Engineer: The target is a rubrerythrin diiron-binding domain-containing protein from unclassified Candidatus Omnitrophota, possibly just one domain: MNSEQLRQMINRILTDVEEEDIGISLLSRHYQNREELSFFTETDREAVRQILEKLSKDSERHKAMLQDLIEFLGEKLHESRIS

The starting minibinder is: MSEIKELKEFLKEMGFDNAEELDDFIEYLEKNPDIFERIYVNFFVKTRRKYLEQLAKKLKKSKKKNGFSSDSKPAKRFEKLIKKQLKRLDRYEQ

Backbone model:
């Protein structure tokens, strides 16, 4: 069984996800307002805002899904081990 | 629960279409831990790269149209954040 390898992989990915979440939050938080997007052409400002909104929403959803999968795997790994 | 439904949809996007095989898939992951990283790459990395590249493309278009106004301090900060995140995602490139 490669449970230690799986655990090490999970921990590395969790660290990367947290770092990526910080970066996405900075993009979304600082640039939610159309005034903060004035360096884009006017025709693109709403499209950029929508992309940032999708990026933020999808990142939160994917992080939650990944955490649920990790928790589920932890339960299954525990259940399948006799000790 | 709703998280399991979303996981099933994620697995379908990766090519695992049979929802009844979810328990078998979990057992498969226990035997093949590298597949977990593949899930992360195919779902998180690809999606984030797609959006970040769209943002970079639109910024480049605006720089061409607006000239020096797109080189403002906020535009440079925005570009730097996009590049940093794209570089971070490159760690999973082969």
């Amino acid at each position: 069984m490669n449970s230690e390898q799986l655990r090490q992989m999970i921990n590395r990915i969790l660290t990367d996800v947290e770092e990526e979440d910080i970066g996405i939050s900075l993009l979304s938080r600082h640039y939610q307002n159309r005034e903060e997007l004035s360096f884009f052409t006017e025709t693109d400002r709403e499209a950029v805002r929508q992309i940032l909104e999708k990026l933020s929403k999808d990142s939160e959803r994917h992080k939650a899904m990944l955490q649920d999968l990790i928790e589920f795997l932890g339960e299954k790994l525990h259940e399948s081990r006799i000790s | 629960m709703s998280e399991i439904k979303e996981l099933k949809e994620f697995l379908k996007e990766m090519g695992f279409d049979n929802a009844e095989e979810l328990d078998d898939f979990i057992e498969y992951l226990e035997k093949n831990p590298d597949i977990f990283e593949r899930i992360y790459v195919n779902f998180f990395v690809k999606t984030r790269r797609k959006y970040l590249e769209q943002l970079a493309k639109k910024l480049k278009k605006s720089k061409k149209k607006n000239g020096f106004s797109s080189d403002s301090k906020p535009a440079k900060r925005f570009e730097k954040l996009i590049k940093k995140q794209l570089k971070r995602l490159d760690r999973y490139e082969q």

Where does it sit?

Analyst: Mostly along the target's helices. Binder helices 1 and 2 meet target M65, L69 and F72, the long helix 3 runs from target I13 past H62 and L55 to the F39–T41 loop, and helix 4 crosses target L27 and E19. All structures and outcomes here are computed predictions, with no binding measurements behind them.

Engineer: I'll name binder residues first, then their target partners. Imagine a mutant with F44I, R48Q and L52Y. In helix 3, F44 rests on H62 and L66, R48 pairs with E20 and contacts L55 and S59, and L52 grazes L27 and L55. How would affinity compare?

Analyst: Predicted affinity is higher, making this the running best. I44 keeps H62, Q48 hydrogen-bonds to E20, and Y52 packs against L27 and L55. The larger ring may fill spare room, though no mutation can be credited separately.

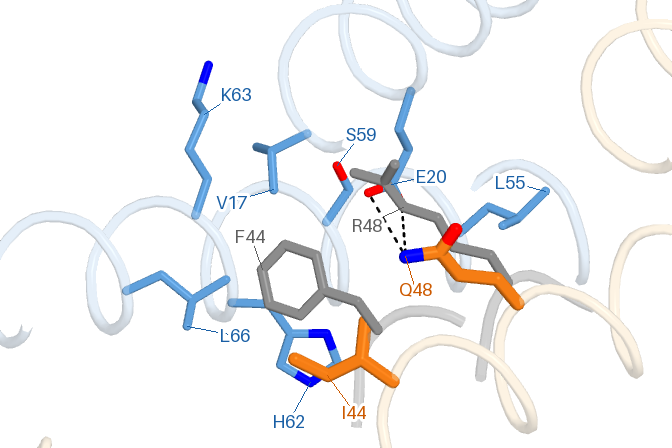
R48Q and F44I near target E20, H62 and L66, with old side chains gray, new ones orange and target residues blue. The close-ups each come from a single predicted structure, whose polar contacts are dashed; the text counts only contacts that most of the models share.

Engineer: Would L22Y with P74M make the binder better? L22, in helix 2, touches F72. P74, in helix 4, touches F39, and its backbone hydrogen-bonds to Y31.

Analyst: Probably not; the prediction is worse. M74 reaches E36 and F39 without the Y31 bond, and Y22 has no stable partner. Either loss could matter.

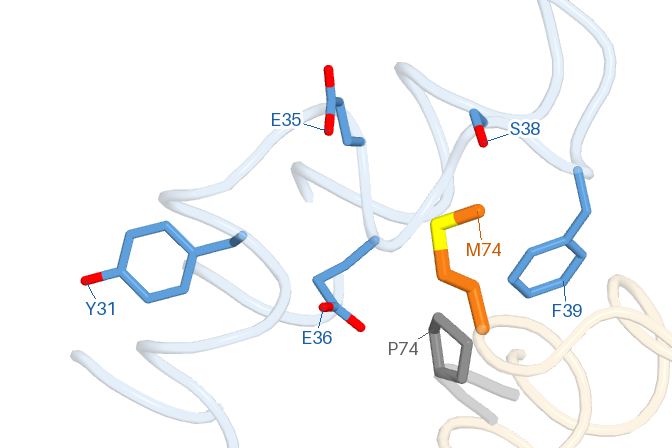
P74M near target Y31, E36 and F39.

Engineer: Should L22F, Q54R and F78S go into affinity maturation? L22 contacts F72, Q54 in helix 3 brushes I51, and F78 in helix 4 nestles among L27, Y31, F39, F40, V48 and L52.

Analyst: No; predicted binding falls sharply. F22 loses F72, R54 lies against I51, and S78 hydrogen-bonds to H30 and Y31. Those bonds probably cannot compensate for emptying a hydrophobic pocket.

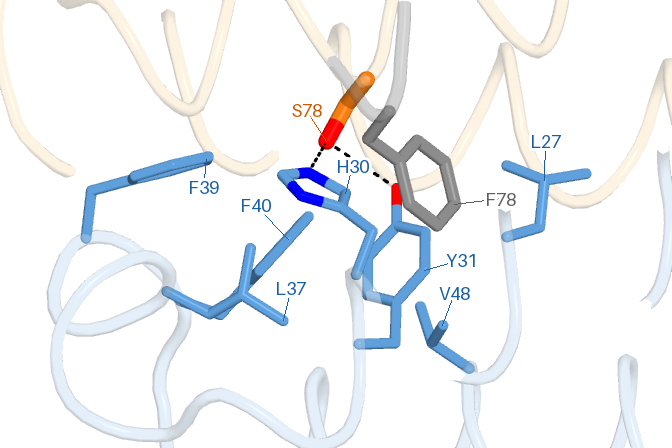
F78S among target L27, H30, Y31 and F40.

Engineer: Do L22V, E37P and R91G make it stick better? L22 meets F72, while E37 in helix 3 and R91 in helix 4 form salt bridges with R12 and E19.

Analyst: No, modelled binding is worse. P37 contacts M9, I13 and L69, but both bridges go, and V22 leaves F72. Proline and glycine may also destabilize their helices.

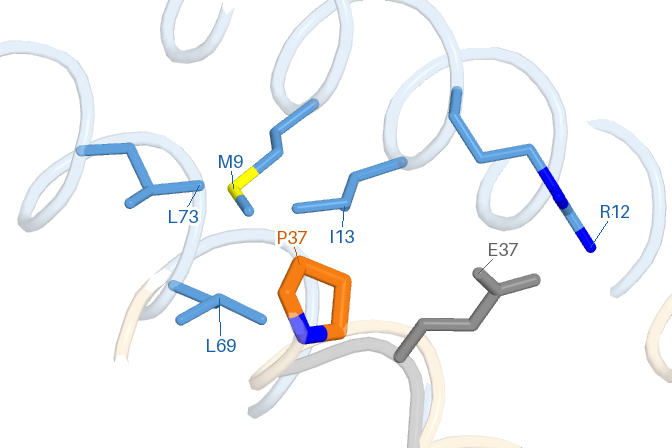
E37P near target M9, R12 and I13.

Engineer: Could L7V with P74K weaken the interaction? L7, in helix 1, lies against M65 and L69, and P74 against Y31 and F39.

Analyst: Unlikely; it is predicted to stay similar, so the running best stands. V7 retains L69, and K74 preserves both the F39 contact and the backbone bond to Y31. Proline itself seems dispensable here.

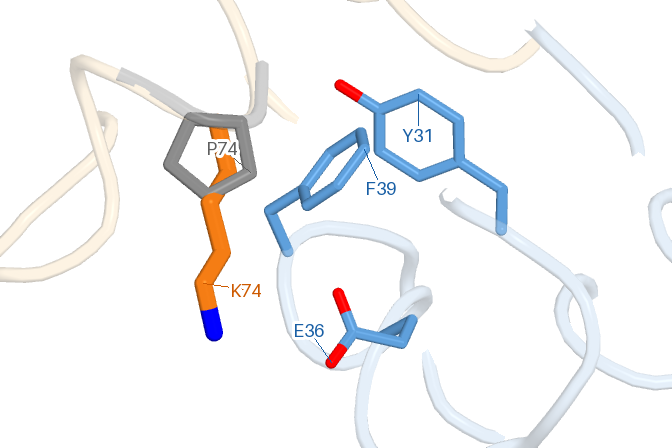
P74K beside target Y31 and F39.

Engineer: True or false: Y51A with F78L would boost affinity. Y51, in helix 3, covers I51, K54 and L55 and hydrogen-bonds to D58, while F78 occupies its pocket.

Analyst: False; computed affinity drops steeply. A51 touches only L55, and L78 keeps just Y31 and F40. Branched leucine may fit the pocket poorly, but both positions shrink together, so the cause is uncertain.

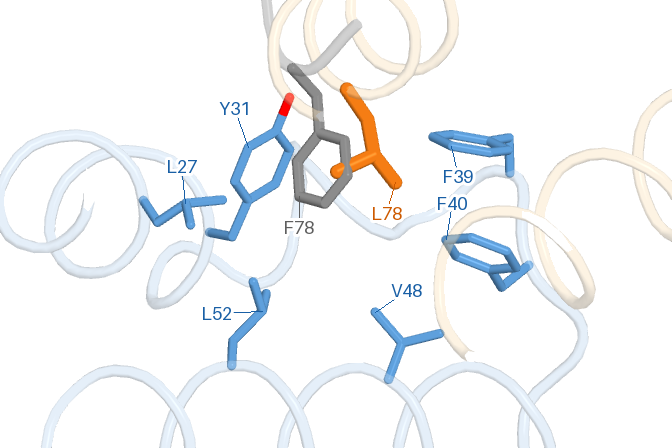
F78L among target Y31, F39 and F40.

Engineer: Picture the running best with D23E and F78M. D23, in helix 2, forms a salt bridge with K76, and F78 sits in the pocket by F39 and F40. Where does affinity land?

Analyst: Higher, by prediction, and both mutations carry forward. E23 keeps the bridge, while M78 touches H30 and F40. Methionine's flexibility might help, but its contacts are sparser and don't explain the gain.

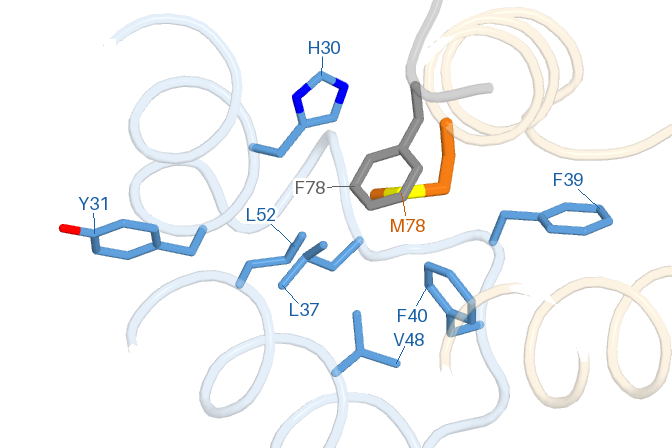
F78M near target H30, Y31 and F40.

Engineer: Would S62G, K63Y and P74A improve it? Late in helix 3, S62 and K63 touch F39, and S62 hydrogen-bonds to the T41 backbone. P74 now rests on E36.

Analyst: Probably not; it looks far worse in the model. Y63 and A74 keep their partners, but G62 loses the hydrogen bond. The binder shifts, and its helix 1 loses contacts with target M65, D68 and L69. Serine may help anchor the target's loop.

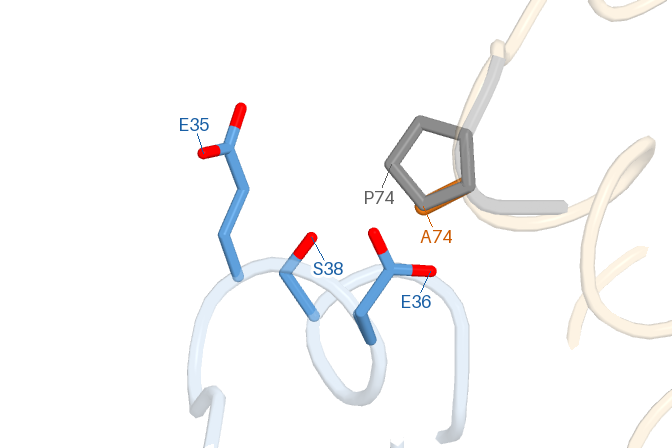
P74A beside target E35, E36 and S38.

Engineer: Are E6D and A75S worth including in maturation? E6, in helix 1, leans on M65, and A75, in helix 4, on F39.

Analyst: No; they are expected to undermine binding. The binder repositions, with D6 scarcely reaching M65 and S75 still on F39. Aspartate may be too short, and a hydroxyl may suit that aromatic surface less than a methyl does.

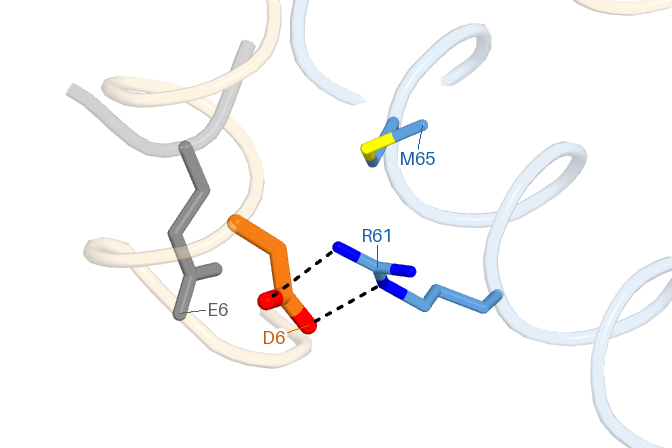
E6D near target R61 and M65.

Engineer: Does Y51S with L81F tighten binding? Y51 spans I51, K54 and L55, and L81, in helix 4, touches L26 and H30.

Analyst: Yes, predicted binding improves, giving a new running best. S51 contacts only L55, F81 settles on L26 and L27, and the binder shifts, bringing its E30 onto target F72. An aromatic ring plausibly suits those leucines. Position 51 apparently needn't be large, which casts more suspicion on the earlier F78L.

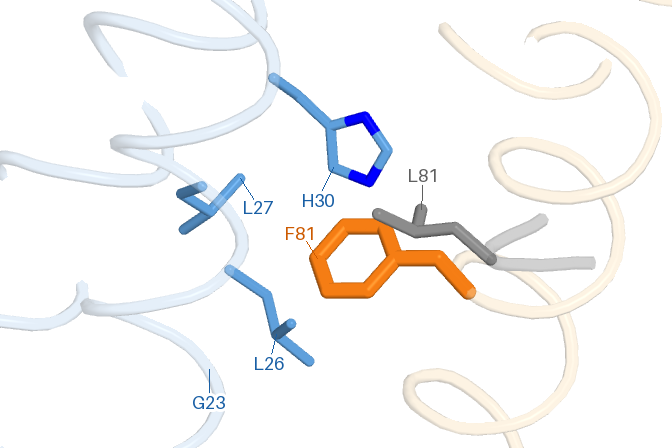
L81F near target L26, L27 and H30.

Engineer: Might S2R with N66S weaken it? S2, in the opening loop, skims E71, and N66, in helix 3, hydrogen-bonds to the F39 backbone.

Analyst: Yes, the model suggests so. R2 gains a salt bridge with D68, but S66 hardly reaches F39. An exposed bridge from a flexible end may be worth less than the lost backbone bond.

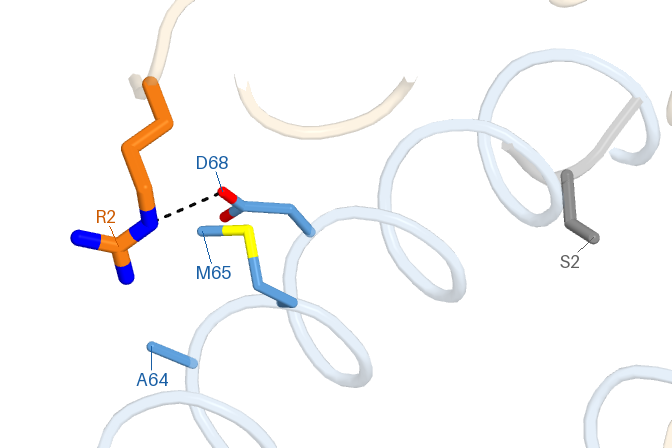
S2R near target D68, with the old binder overlaid on the new pose.

Engineer: True or false: A75N with F81Q raises affinity. A75 sits against F39, and F81 against L26 and L27.

Analyst: False; predicted affinity falls a long way. N75 stays on F39, Q81 touches G23 and L27 but leaves L26, and the pose changes. Both put polar amides on hydrophobic surfaces, a likely mismatch.

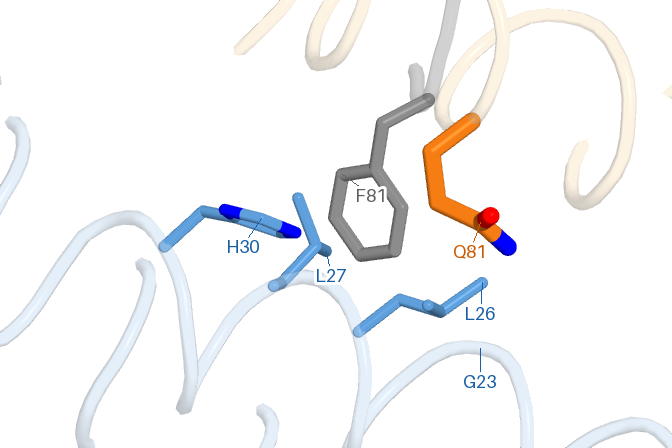
F81Q near target G23, L26 and L27.

Engineer: Suppose we add K58L, R77S and M78L. K58, in helix 3, lies along F40 and V48 and pairs with D44. R77, in helix 4, pairs with E36, and M78 touches F39 and F40. How does affinity compare?

Analyst: It is computed to be lower. L58 contacts D44, A47 and V48, S77 has no lasting partner, and L78 trades F39 for Y31. Losing the salt bridges probably costs something, though leucine at 78 is again a suspect.

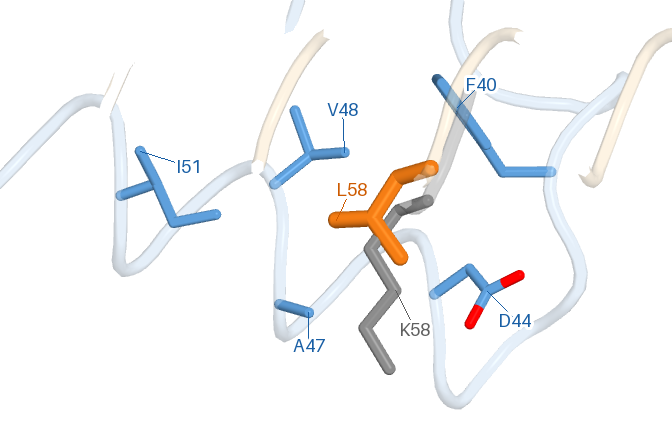
K58L near target F40, D44 and V48.

Engineer: Would F10M with Q85R make a better binder? F10, in helix 1, rests on M65, and Q85, in helix 4, only brushes G23.

Analyst: Probably not; the prediction is about level, and neither is kept. M10 preserves the M65 contact. R85 hydrogen-bonds to the E19 backbone, but binder R91 loses its bridge to that residue, perhaps cancelling any gain.

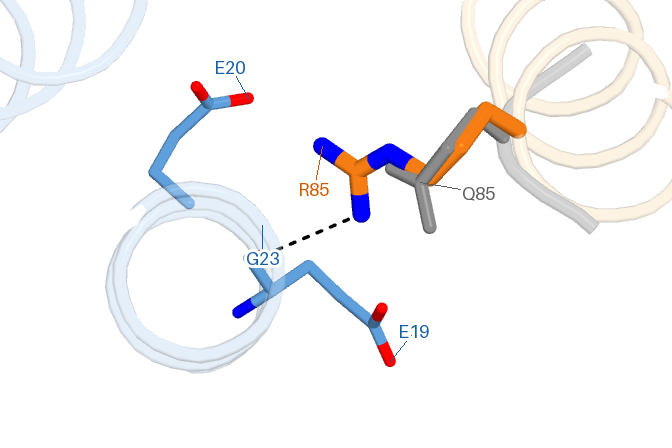
Q85R near target E19, E20 and G23.

Engineer: Should E3V, S62G and Q85R go forward? E3, in the opening loop, has no consistent partner, S62 touches F40 and hydrogen-bonds to the T41 backbone, and Q85 grazes G23.

Analyst: No; modelled binding suffers. V3 reaches D68, and R85 bonds to the E19 backbone and pairs with E20, yet G62 lets go of the T41 bond. Since Q85R was tolerated before and S62G recurs in a poorer mutant, glycine is the likelier cause.

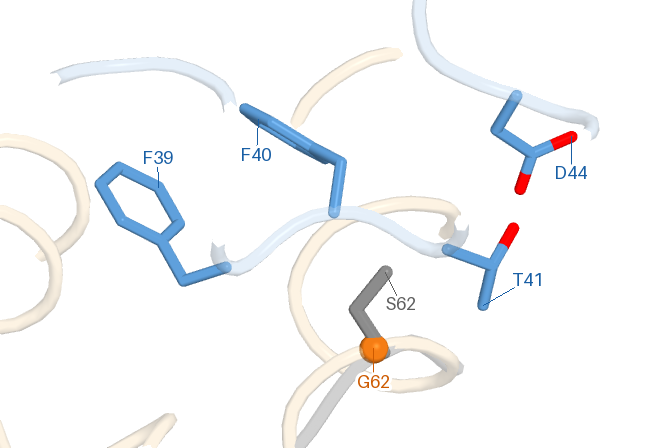
S62G beside target F39, F40 and T41.

Engineer: Will Q54W with F81Y help it stick? Q54 is just within reach of I51, and F81 covers L26 and L27.

Analyst: No, binding is predicted to be much worse. W54 spreads over A47, V48 and I51, and Y81 adds G23, but the binder moves and its E6 and E30 leave target D68 and F72. The extra bulk may force a poorer overall fit.

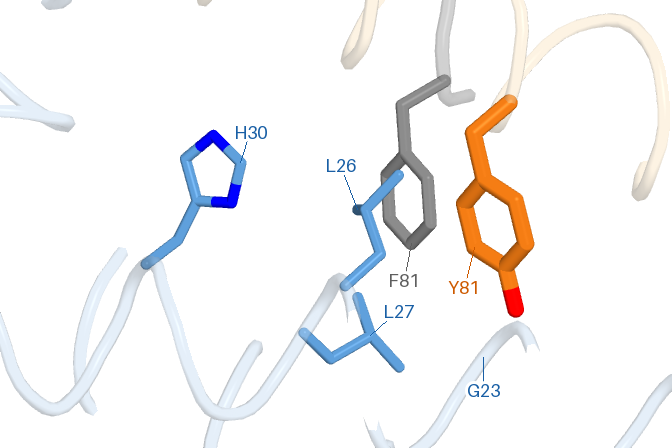
F81Y near target G23, L26 and L27.

Engineer: Could S2A, P33F and F36M loosen the complex? S2 skims E71. Early in helix 3, P33 touches M1 and K76, and F36 lies on L69 and F72.

Analyst: Yes, and the predicted loss is large. F33 moves to M9, while A2 and M36 make no persistent contact. Removing the ring from that hydrophobic patch is a plausible cause, as is losing the proline at the helix start.

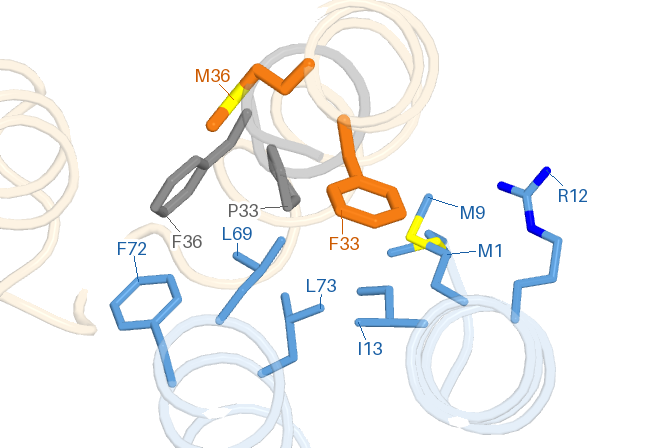
P33F and F36M near target M9, L69 and F72.

Engineer: True or false: M1H with S2N boosts affinity. In the opening loop, M1 and S2 only graze E75 and E71.

Analyst: False; expected affinity stays level. Neither new residue holds on to the target, suggesting this tip contributes little.

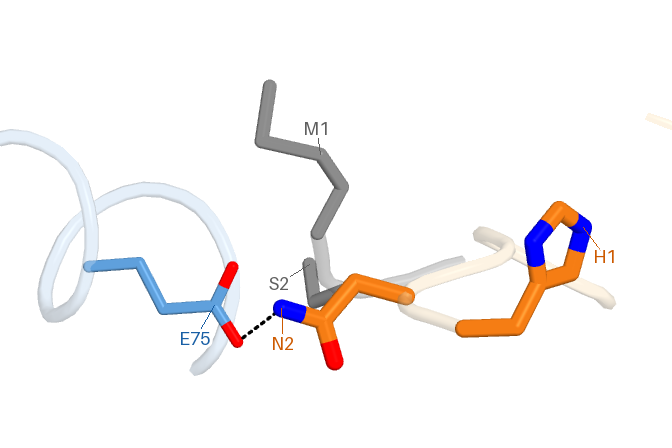
M1H and S2N near target E75, with the old binder overlaid on the new pose.

Engineer: Which design is best overall?

Analyst: The one carrying D23E, F44I, R48Q, Y51S, L52Y, F78M and L81F. It is predicted to bind far better than the start, with a confidently modelled interface: MSEIKELKEFLKEMGFDNAEELEDFIEYLEKNPDIFERIYVNFIVKTQRKSYEQLAKKLKKSKKKNGFSSDSKPAKRMEKFIKKQLKRLDRYEQ

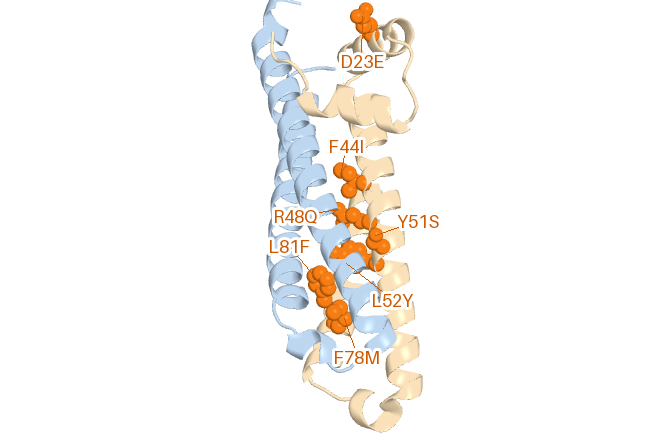
The final complex, target pale blue and binder pale orange, with changed side chains as orange spheres.

Engineer: So what does this target want?

Analyst: The predictions favor hydrophobic side chains on its nonpolar patches: binder F36 on target L69 and F72, phenylalanine or methionine at binder 10 on target M65, binder A75 and M78 by target F39 and F40, and binder F81 on target L26 and L27. Binder I44, Q48 and Y52 suit the region around target H62, E20 and L55, while binder 51 can be small.

They also favor keeping polar anchors: binder S62 and N66 on the backbone of the target's F39–T41 loop, and binder K58 and R77 against target D44 and E36.

They argue against serine or leucine at binder 78, glycine at 62, polar groups at 75 or 81, and tryptophan at 54. Since these mutations came in combination, each individual assignment remains an inference.